# Fitting a nanobody to a HigA antidote protein

A tryptophan stands out on a helix of the target, with an isoleucine, a phenylalanine and a glutamate close by. The target is a HigA-family addiction module antidote protein from unclassified Xanthomonadales, and the binder is a 117-residue nanobody.

Target sequence: MATINKQRPPVHPGDILAEEFLLPMHMSQYRLAKECQMSPRHVNELVKRLRAVTAPTALALGKFFGVDPQWWMNLQSHYELELARRSTVVAKKVARVKPFANAA

Starting nanobody: QVQLVESGGGLVQAGDSLRLSCAASGRTDDSFRIGWFRQAPGKERERVASIFIPIGRTDYADSVKGRFTISRDNAKRTLYLQMNTLKPEDTAVYYCAANDYYDYEYWGQGTQVTVSS

Predicted structure:
């Protein structure tokens, strides 16, 4: 069954941070901010999907939670790509791009 | 893409044990959660056990805590569910499933477990 009648938003790293780390660990955004040398606003914006995970943030989260920082960066890149795939504006622009099949 | 194939189901008596296996192939790097679900006739599919891959955290449904153990052999790309002290109410089709970063989940075709009194 490949057809989907309802489309969910792409998974943001902030969703994973909130649902798989903060919630199960009963950890506040304030404590996470303190432990990871980030402002509470920065953490709140991550959780609300308003801020991207950058490399410095990935390093901090990775060290604190014991997760490879690359994993956080992969979440971010997958989110950005999926969001772009769902954009009709981006799709129209990409449709005009021709493959570099005859480079040789 | 991820392909999941379950095995190990069967007919057993109450109190017996079974071990389910789920062989995973394809791009497993994109998955962040893998686990077992089950669906009994006339009931909705429910989560039985799962592993949040990045930190290895396991989660269990209350109905199976202490009886079922989920584990993963990274070298073999295989997920296991050890089911001990089986009860008739554990009768269901058991599915292996994985979540990735997209809207879709990957599901196996399921393996039947039947526990008779």

All structures and binding effects here are computed rather than measured, so they may be mistaken. Numbering runs sequentially along each chain and follows no antibody scheme.

At the start, the binder's CDR1 and CDR2 loops meet target Ile16, Glu20, Phe21 and Trp71, while CDR3 reaches target Arg8 and the helix bearing Leu75, His78 and Glu82. Each mutant is made from, and compared with, the best nanobody so far, called the working design.

## The Trp71 patch and the Arg8 loop

Binder Phe52 rests against target Ile16, Glu20, Phe21 and Trp71, and binder Ile55 also touches Phe21. Would F52N/I55V hurt how this binder sticks to the target?

Result: Yes, it is predicted to hurt badly, and the edits are dropped. The mutant cannot be placed reliably on the target. Both edits remove nonpolar surface, which probably leaves the patch poorly covered.

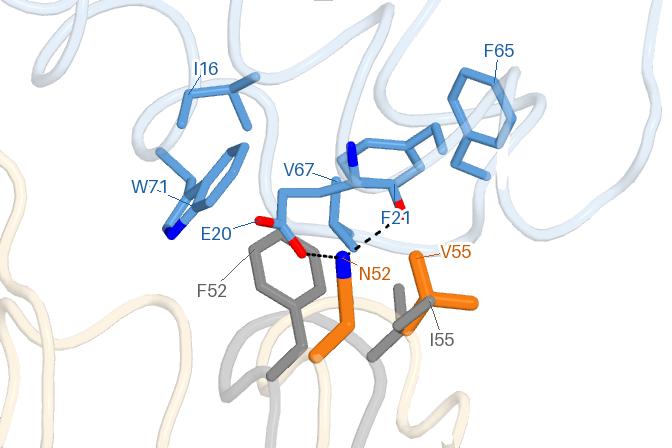
The F52N/I55V sites, with old side chains in gray, new ones in orange, and target residues including Ile16, Phe21 and Trp71 in blue. Here and below, any dashes link polar atoms that lie close in one sampled model; a bond that most other predictions lack is treated as absent in the text.

Binder Tyr101 hydrogen-bonds to target Trp71 and lies against Leu75 and His78, while binder Asn99 and Glu105 have no steady partners. Will the target be bound less tightly after N99R/Y101M/E105D?

Result: No, more tightly by prediction, and this becomes the working design. The binder shifts, setting its Met101 against target Asn74 and Leu75. Its Asp105 grazes the target's N-terminal stretch, and its Arg99 sits near the like-charged target Arg8. Flexible methionine may suit the helix better, though this mutant cannot separate the edits.

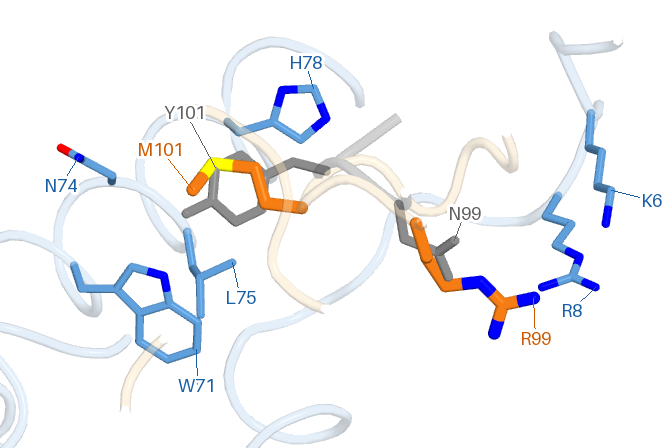
Y101M and N99R beside target Arg8, Trp71, Asn74, Leu75 and His78.

Binder Asp103 now lies against target Arg8 and forms a salt bridge with it. True or false: D103G would outperform the working design in binding the target.

Result: True, it is expected to outperform it, and the edit is kept. Binder Gly103 makes a backbone-to-backbone hydrogen bond with Arg8. Binder Asp30 gains a hydrogen bond to target His78, and binder Phe32 and Met101 reach target Val11 and Trp71, respectively. Glycine probably lets the loop settle closer, repaying the lost salt bridge.

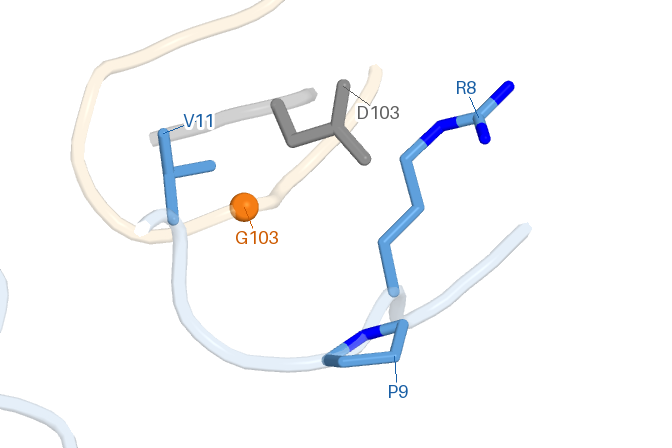
D103G beside target Arg8, Pro9 and Val11.

Binder Gly103 holds target Arg8 through its backbone alone. How is the thermodynamic favorability of binding affected by G103S?

Result: It is computed to go down, so glycine stays. Serine keeps the backbone bond, leans on Arg8 and hydrogen-bonds to the backbone of target Pro9. Elsewhere the binder gains a contact with target Ile4 but loses others with Asn74, His78 and Glu82. Even a small side chain here may tip it away from that helix.

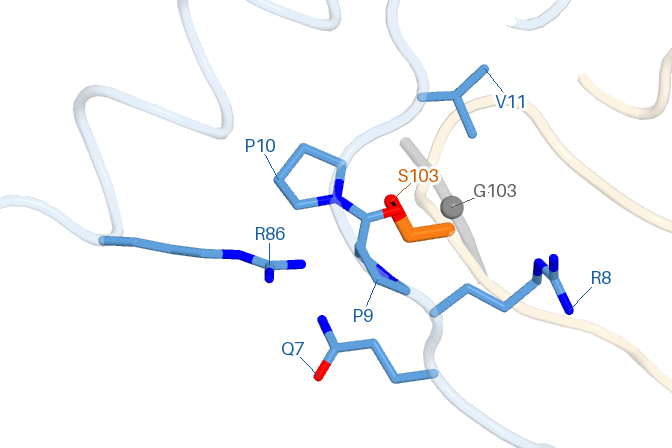
G103S beside the target loop from Gln7 to Val11, and Arg86.

Binder Ile55 touches target Phe21, binder Arg99 lies against target Arg8, and binder Tyr106 skims the target's N-terminus. Would I55G/R99K/Y106S hurt binding?

Result: Yes, a large loss is predicted, and the edits are discarded. No dependable binding arrangement emerges. Uncovering Phe21 is a plausible cause, but the other edits may contribute.

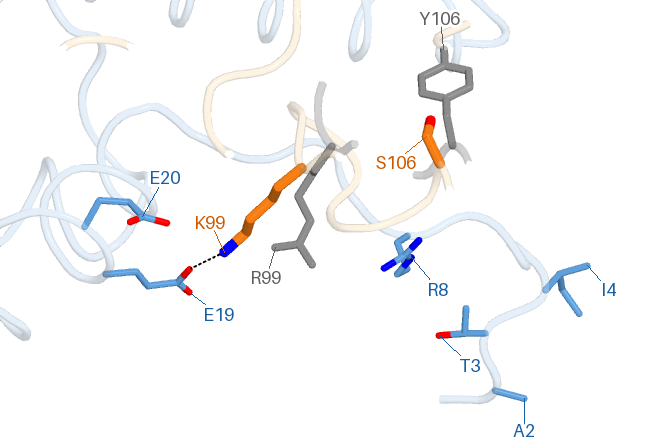
R99K and Y106S with target Ala2, Thr3, Ile4, Arg8, Glu19 and Glu20.

Binder Phe52 still spans target Ile16, Glu20, Phe21 and Trp71. Will the target be bound less tightly after F52R alone?

Result: Yes, far less tightly in the prediction, so Phe52 stays. The mutant has no convincing position on the target. Although arginine could in principle pair with Glu20, this largely nonpolar patch probably favors an aromatic ring and penalizes a buried charge.

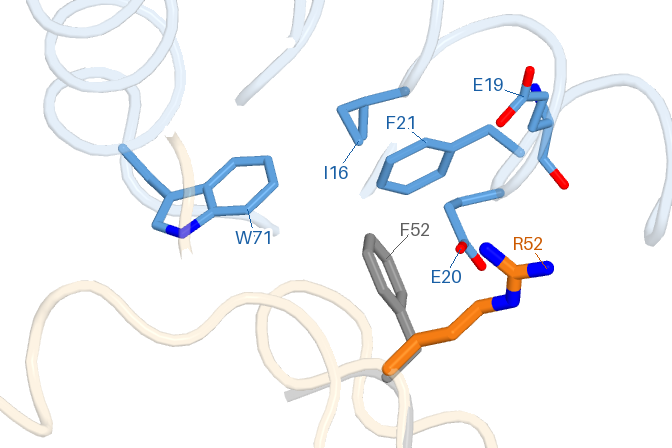
F52R laid onto the earlier design's pose, among target Ile16, Glu20, Phe21 and Trp71.

Binder Arg33 forms a salt bridge with target Glu20, binder Phe52 covers the patch, and binder Gly103 bonds to the backbone of target Arg8. True or false: R33E/F52V/G103R would outperform the working design.

Result: False, it is predicted to fall far short and is set aside. Its placement is too uncertain to read contacts from. Each edit is suspect: glutamate would face Glu20, valine would cover less of the patch, and arginine would crowd Arg8.

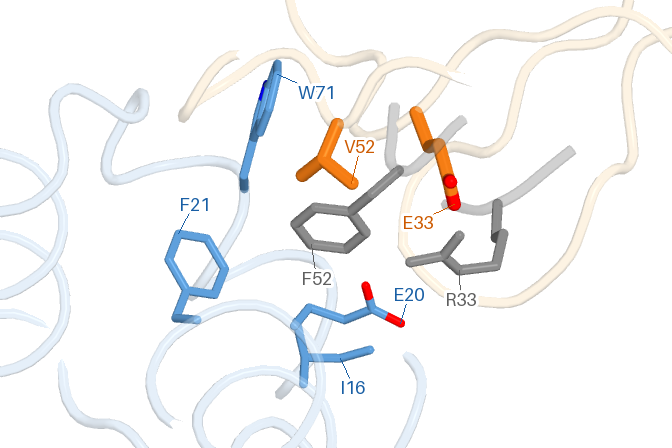
F52V and R33E beside target Ile16, Glu20, Phe21 and Trp71.

## The His78 helix and the edges of the patch

Binder Ile55 touches target Phe21. Binder Tyr102 lies on target His78 and Glu82, and its backbone hydrogen-bonds to Arg86. How does I55L/Y102S affect the favorability of binding?

Result: It is predicted to go up, and both edits join the working design. Binder Leu55 reaches target Val67 as well as Phe21, while binder Ser102 only brushes the tyrosine's former partners. Leucine may fill the patch's edge better, or losing the ring may ease crowding at the helix. Neither edit is tested alone.

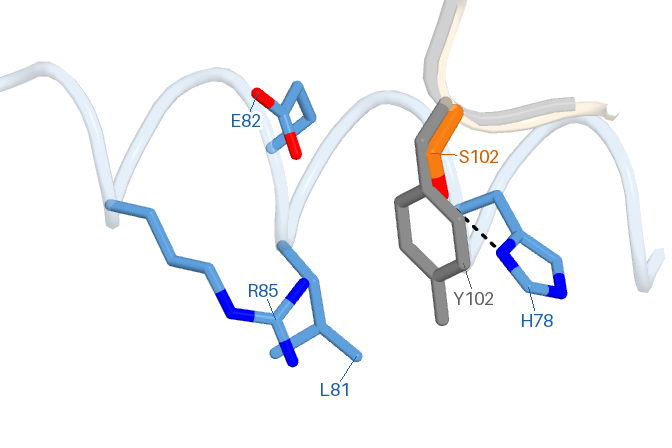
Y102S beside target His78, Leu81, Glu82 and Arg85.

Binder Tyr104 lies against target Gln7 and Glu82, hydrogen-bonding to the latter. Would Y104G hurt how the binder sticks?

Result: No, no real effect is predicted, and the working design is unchanged. Glycine merely grazes Gln7, and a backbone hydrogen bond between binder Trp107 and target Thr3 disappears. These contacts may be worth little more than the interactions with water that replace them.

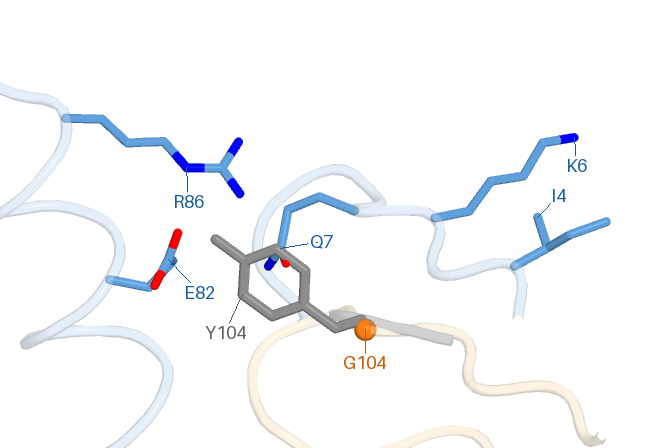
Y104G with target Gln7, Glu82 and Arg86.

Binder Ser31 has no lasting contact, and its neighbor Phe32 touches target Ile16. Will the target be bound less tightly after S31I/F32Y?

Result: No, about equally tightly as modelled, so neither edit is adopted. Binder Ile31 finds no partner, and Tyr32 keeps the contact with target Ile16. The shared aromatic ring presumably does the same job.

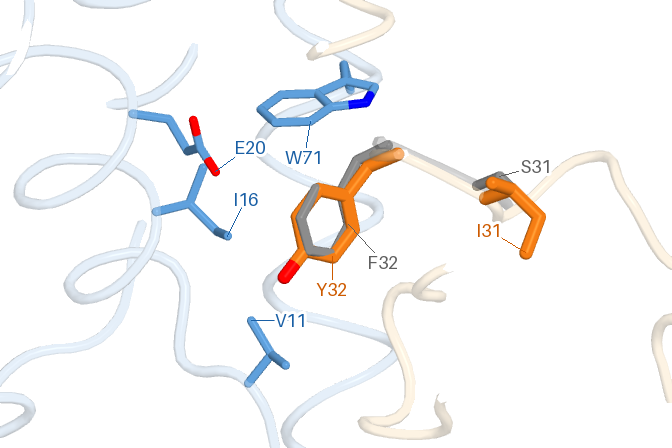
F32Y and S31I with target Val11, Ile16, Glu20 and Trp71.

Binder Leu55 covers target Phe21 and Val67, and binder Tyr104 meets target Gln7 and Glu82. Binder Gly103 now only skims target Arg8, Pro9 and Val11. True or false: L55P/G103L/Y104D would outperform the working design.

Result: False, it is expected to bind far more weakly and is rejected. The binder shifts: its Pro55 has no steady partner, its Leu103 meets target Val11, and its Asp104 grazes target Arg8. Binder Phe32 and Arg99 pick up target Glu20, but binder Phe52 leaves target Ile16 and binder Asp30 leaves target His78. Bulk at 103 and lost packing at 55 could both disturb the fit.

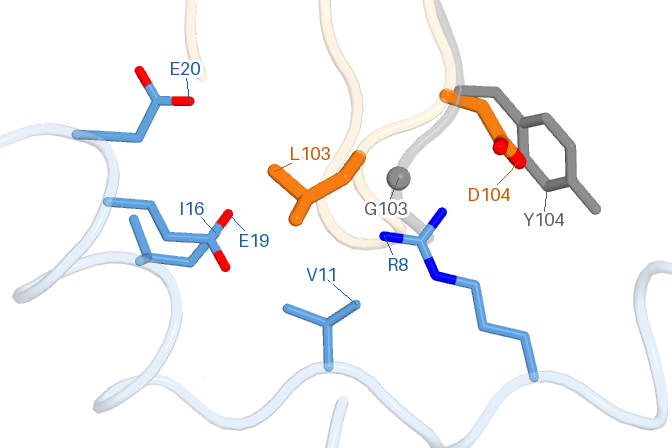
G103L and Y104D, with the old binder laid onto the new pose, near target Arg8, Val11, Ile16 and Glu20.

Binder Met101 nestles among target Trp71, Asn74, Leu75 and His78. How is the thermodynamic favorability of binding affected by M101Y?

Result: It is computed to drop sharply, so methionine stays. Tyrosine keeps Leu75 and His78 and gains packing and a backbone bond with target Val11, but gives up Trp71 and Asn74. Despite new contacts with target Glu19, Glu82 and Arg86, binder Pro54 comes off target Val67, and binder Asp30 no longer rests against His78. The rigid ring probably cannot follow the helix surface as methionine does, which suggests that Y101M contributes to the earlier gain.

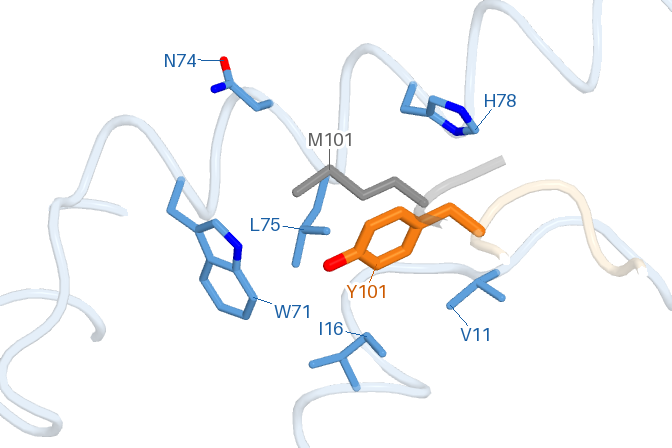
M101Y among target Val11, Trp71, Asn74, Leu75 and His78.

## Around Glu20 and the N-terminal stretch

Binder Arg57 forms a salt bridge with target Glu20, hydrogen-bonds to its backbone and leans on Pro24. Binder Tyr106 brushes target Thr3 and Ile4. Would R57L/Y106D hurt binding?

Result: Yes, it is predicted to hurt, and the edits are dropped. Neither new residue holds the target, and the binder's framework loses contact with target Met1 and Thr3, though binder Tyr104 gains a hydrogen bond to target Gln7. Losing the grip on Glu20 is a likely cause, but Y106D may share the blame.

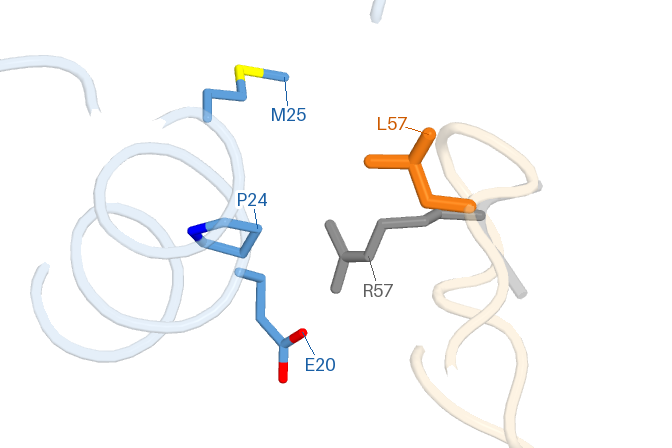
R57L beside target Glu20, Pro24 and Met25.

Binder Ile53 has no steady partner, while binder Tyr104 meets target Gln7 and Glu82. Will the target be bound less tightly after I53L/Y104G?

Result: No, predicted binding is about equally tight, and the working design stands. Neither new residue engages the target, and the bond from binder Trp107 to target Thr3 is lost. Again, both that bond and the tyrosine appear dispensable.

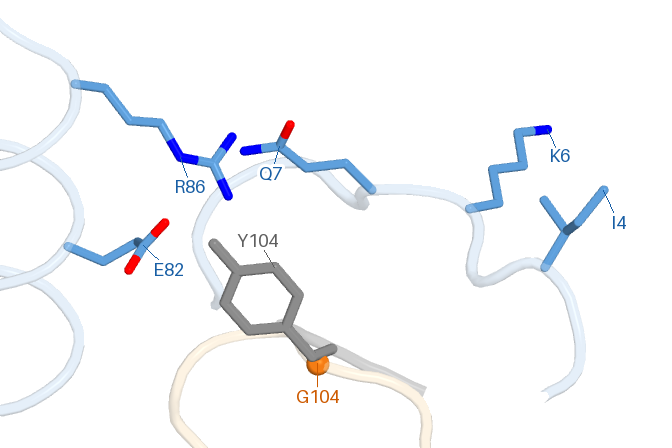
Y104G with target Ile4, Lys6, Gln7, Glu82 and Arg86.

Binder Arg33 and Arg57 both pair with target Glu20, and binder Leu55 covers target Phe21 and Val67. True or false: R33H/L55I/R57V would outperform the working design.

Result: False, it is predicted to underperform by a wide margin and is discarded. Binder His33 still touches and hydrogen-bonds to Glu20, but binder Val57 holds nothing, and binder Ile55 reaches only Phe21. A mostly neutral histidine probably cannot replace the salt bridges, and reduced packing may add to the loss.

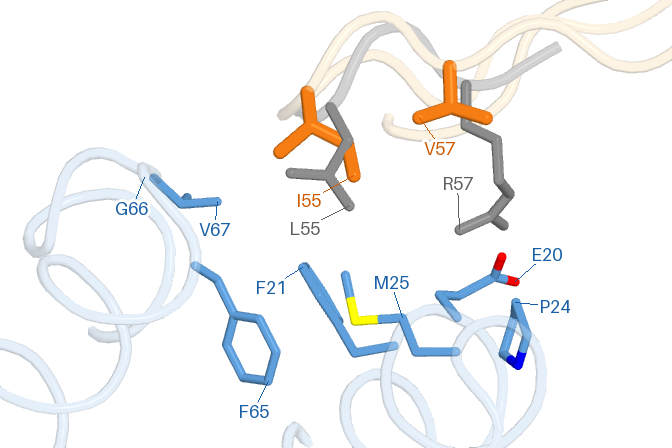
L55I and R57V beside target Glu20, Phe21, Pro24 and Val67.

## The CDR2 turn and neighboring CDR1

Binder Gly56 sits in CDR2 with no lasting target contact. How does G56S affect the favorability of binding?

Result: It is essentially unaffected in the prediction, and the edit is not kept. Serine also finds no partner, so there seems to be room for a small side chain but no reward.

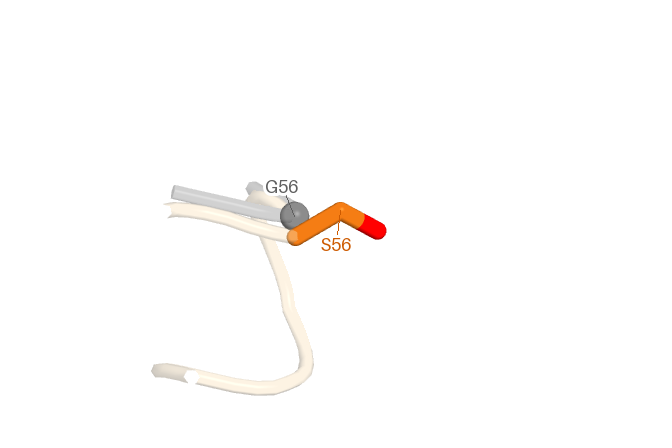
G56S, with no target residue close enough to be drawn.

Binder Pro54 rests on target Val67 and Trp71. Would P54R hurt how the binder sticks?

Result: Yes, it is predicted to hurt greatly, so proline stays. Arginine touches the same residues, and the bond lost between binder Trp107 and target Thr3 also disappears in neutral mutants, so the contacts do not explain this. Proline may brace the loop, or a charge may be costly on this nonpolar surface.

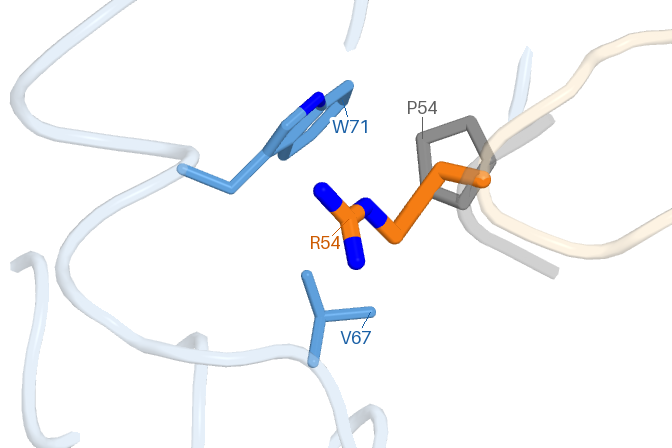
P54R against target Val67 and Trp71.

Binder Phe32 touches target Ile16, and binder Ile53 makes no steady contact. Will the target be bound less tightly after F32Y/I53L?

Result: No, it is expected to be bound about as tightly, and the edits are left out. Tyrosine keeps Ile16 and leucine finds no partner, as in the earlier mutants carrying these conservative edits.

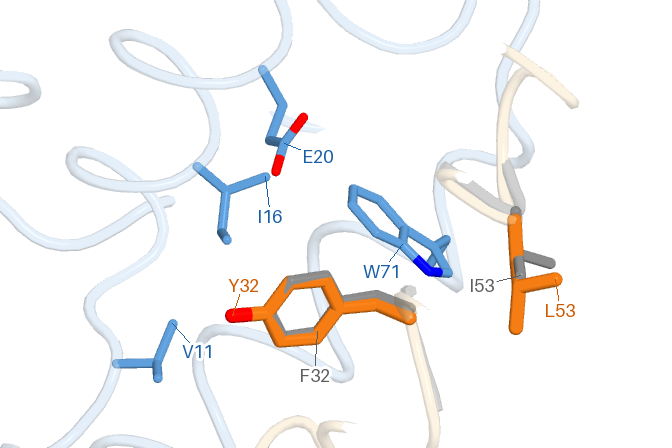
F32Y and I53L with target Val11, Ile16, Glu20 and Trp71.

## The whole interface

The best design overall carries I55L/N99R/Y101M/Y102S/D103G/E105D. It is predicted to bind far better than the start, with moderate confidence in the modelled interface.

Final nanobody: QVQLVESGGGLVQAGDSLRLSCAASGRTDDSFRIGWFRQAPGKERERVASIFIPLGRTDYADSVKGRFTISRDNAKRTLYLQMNTLKPEDTAVYYCAARDMSGYDYWGQGTQVTVSS

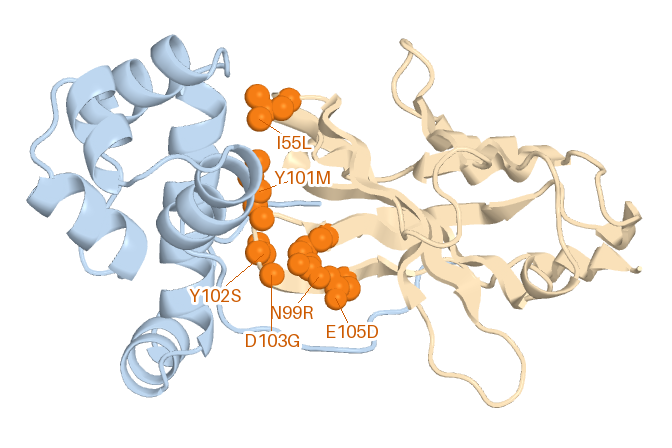
The final complex, with the target in pale blue, the binder in pale orange and side chains that differ from the start as orange spheres.

The predictions favor a nonpolar core on the binder: aromatic Phe52 over target Ile16, Phe21 and Trp71, compact Pro54 and aliphatic Leu55 by target Val67, and flexible Met101 along the target helix from Trp71 to His78. Beside this core, they favor positive side chains at binder 33 and 57 to pair with target Glu20, although neither is edited alone. At binder 103, next to the target's Arg8 loop, they favor glycine.

Binder positions 31, 32, 53, 56 and 104 tolerate the edits tried, with no predicted gain. The predictions argue against arginine at 52 or 54, tyrosine at 101 and a side chain at 103, and less directly against glycine or proline at 55 and leaving Glu20 without positive partners. On this target, an added contact seems to be worth little if it unsettles the rest of the fit.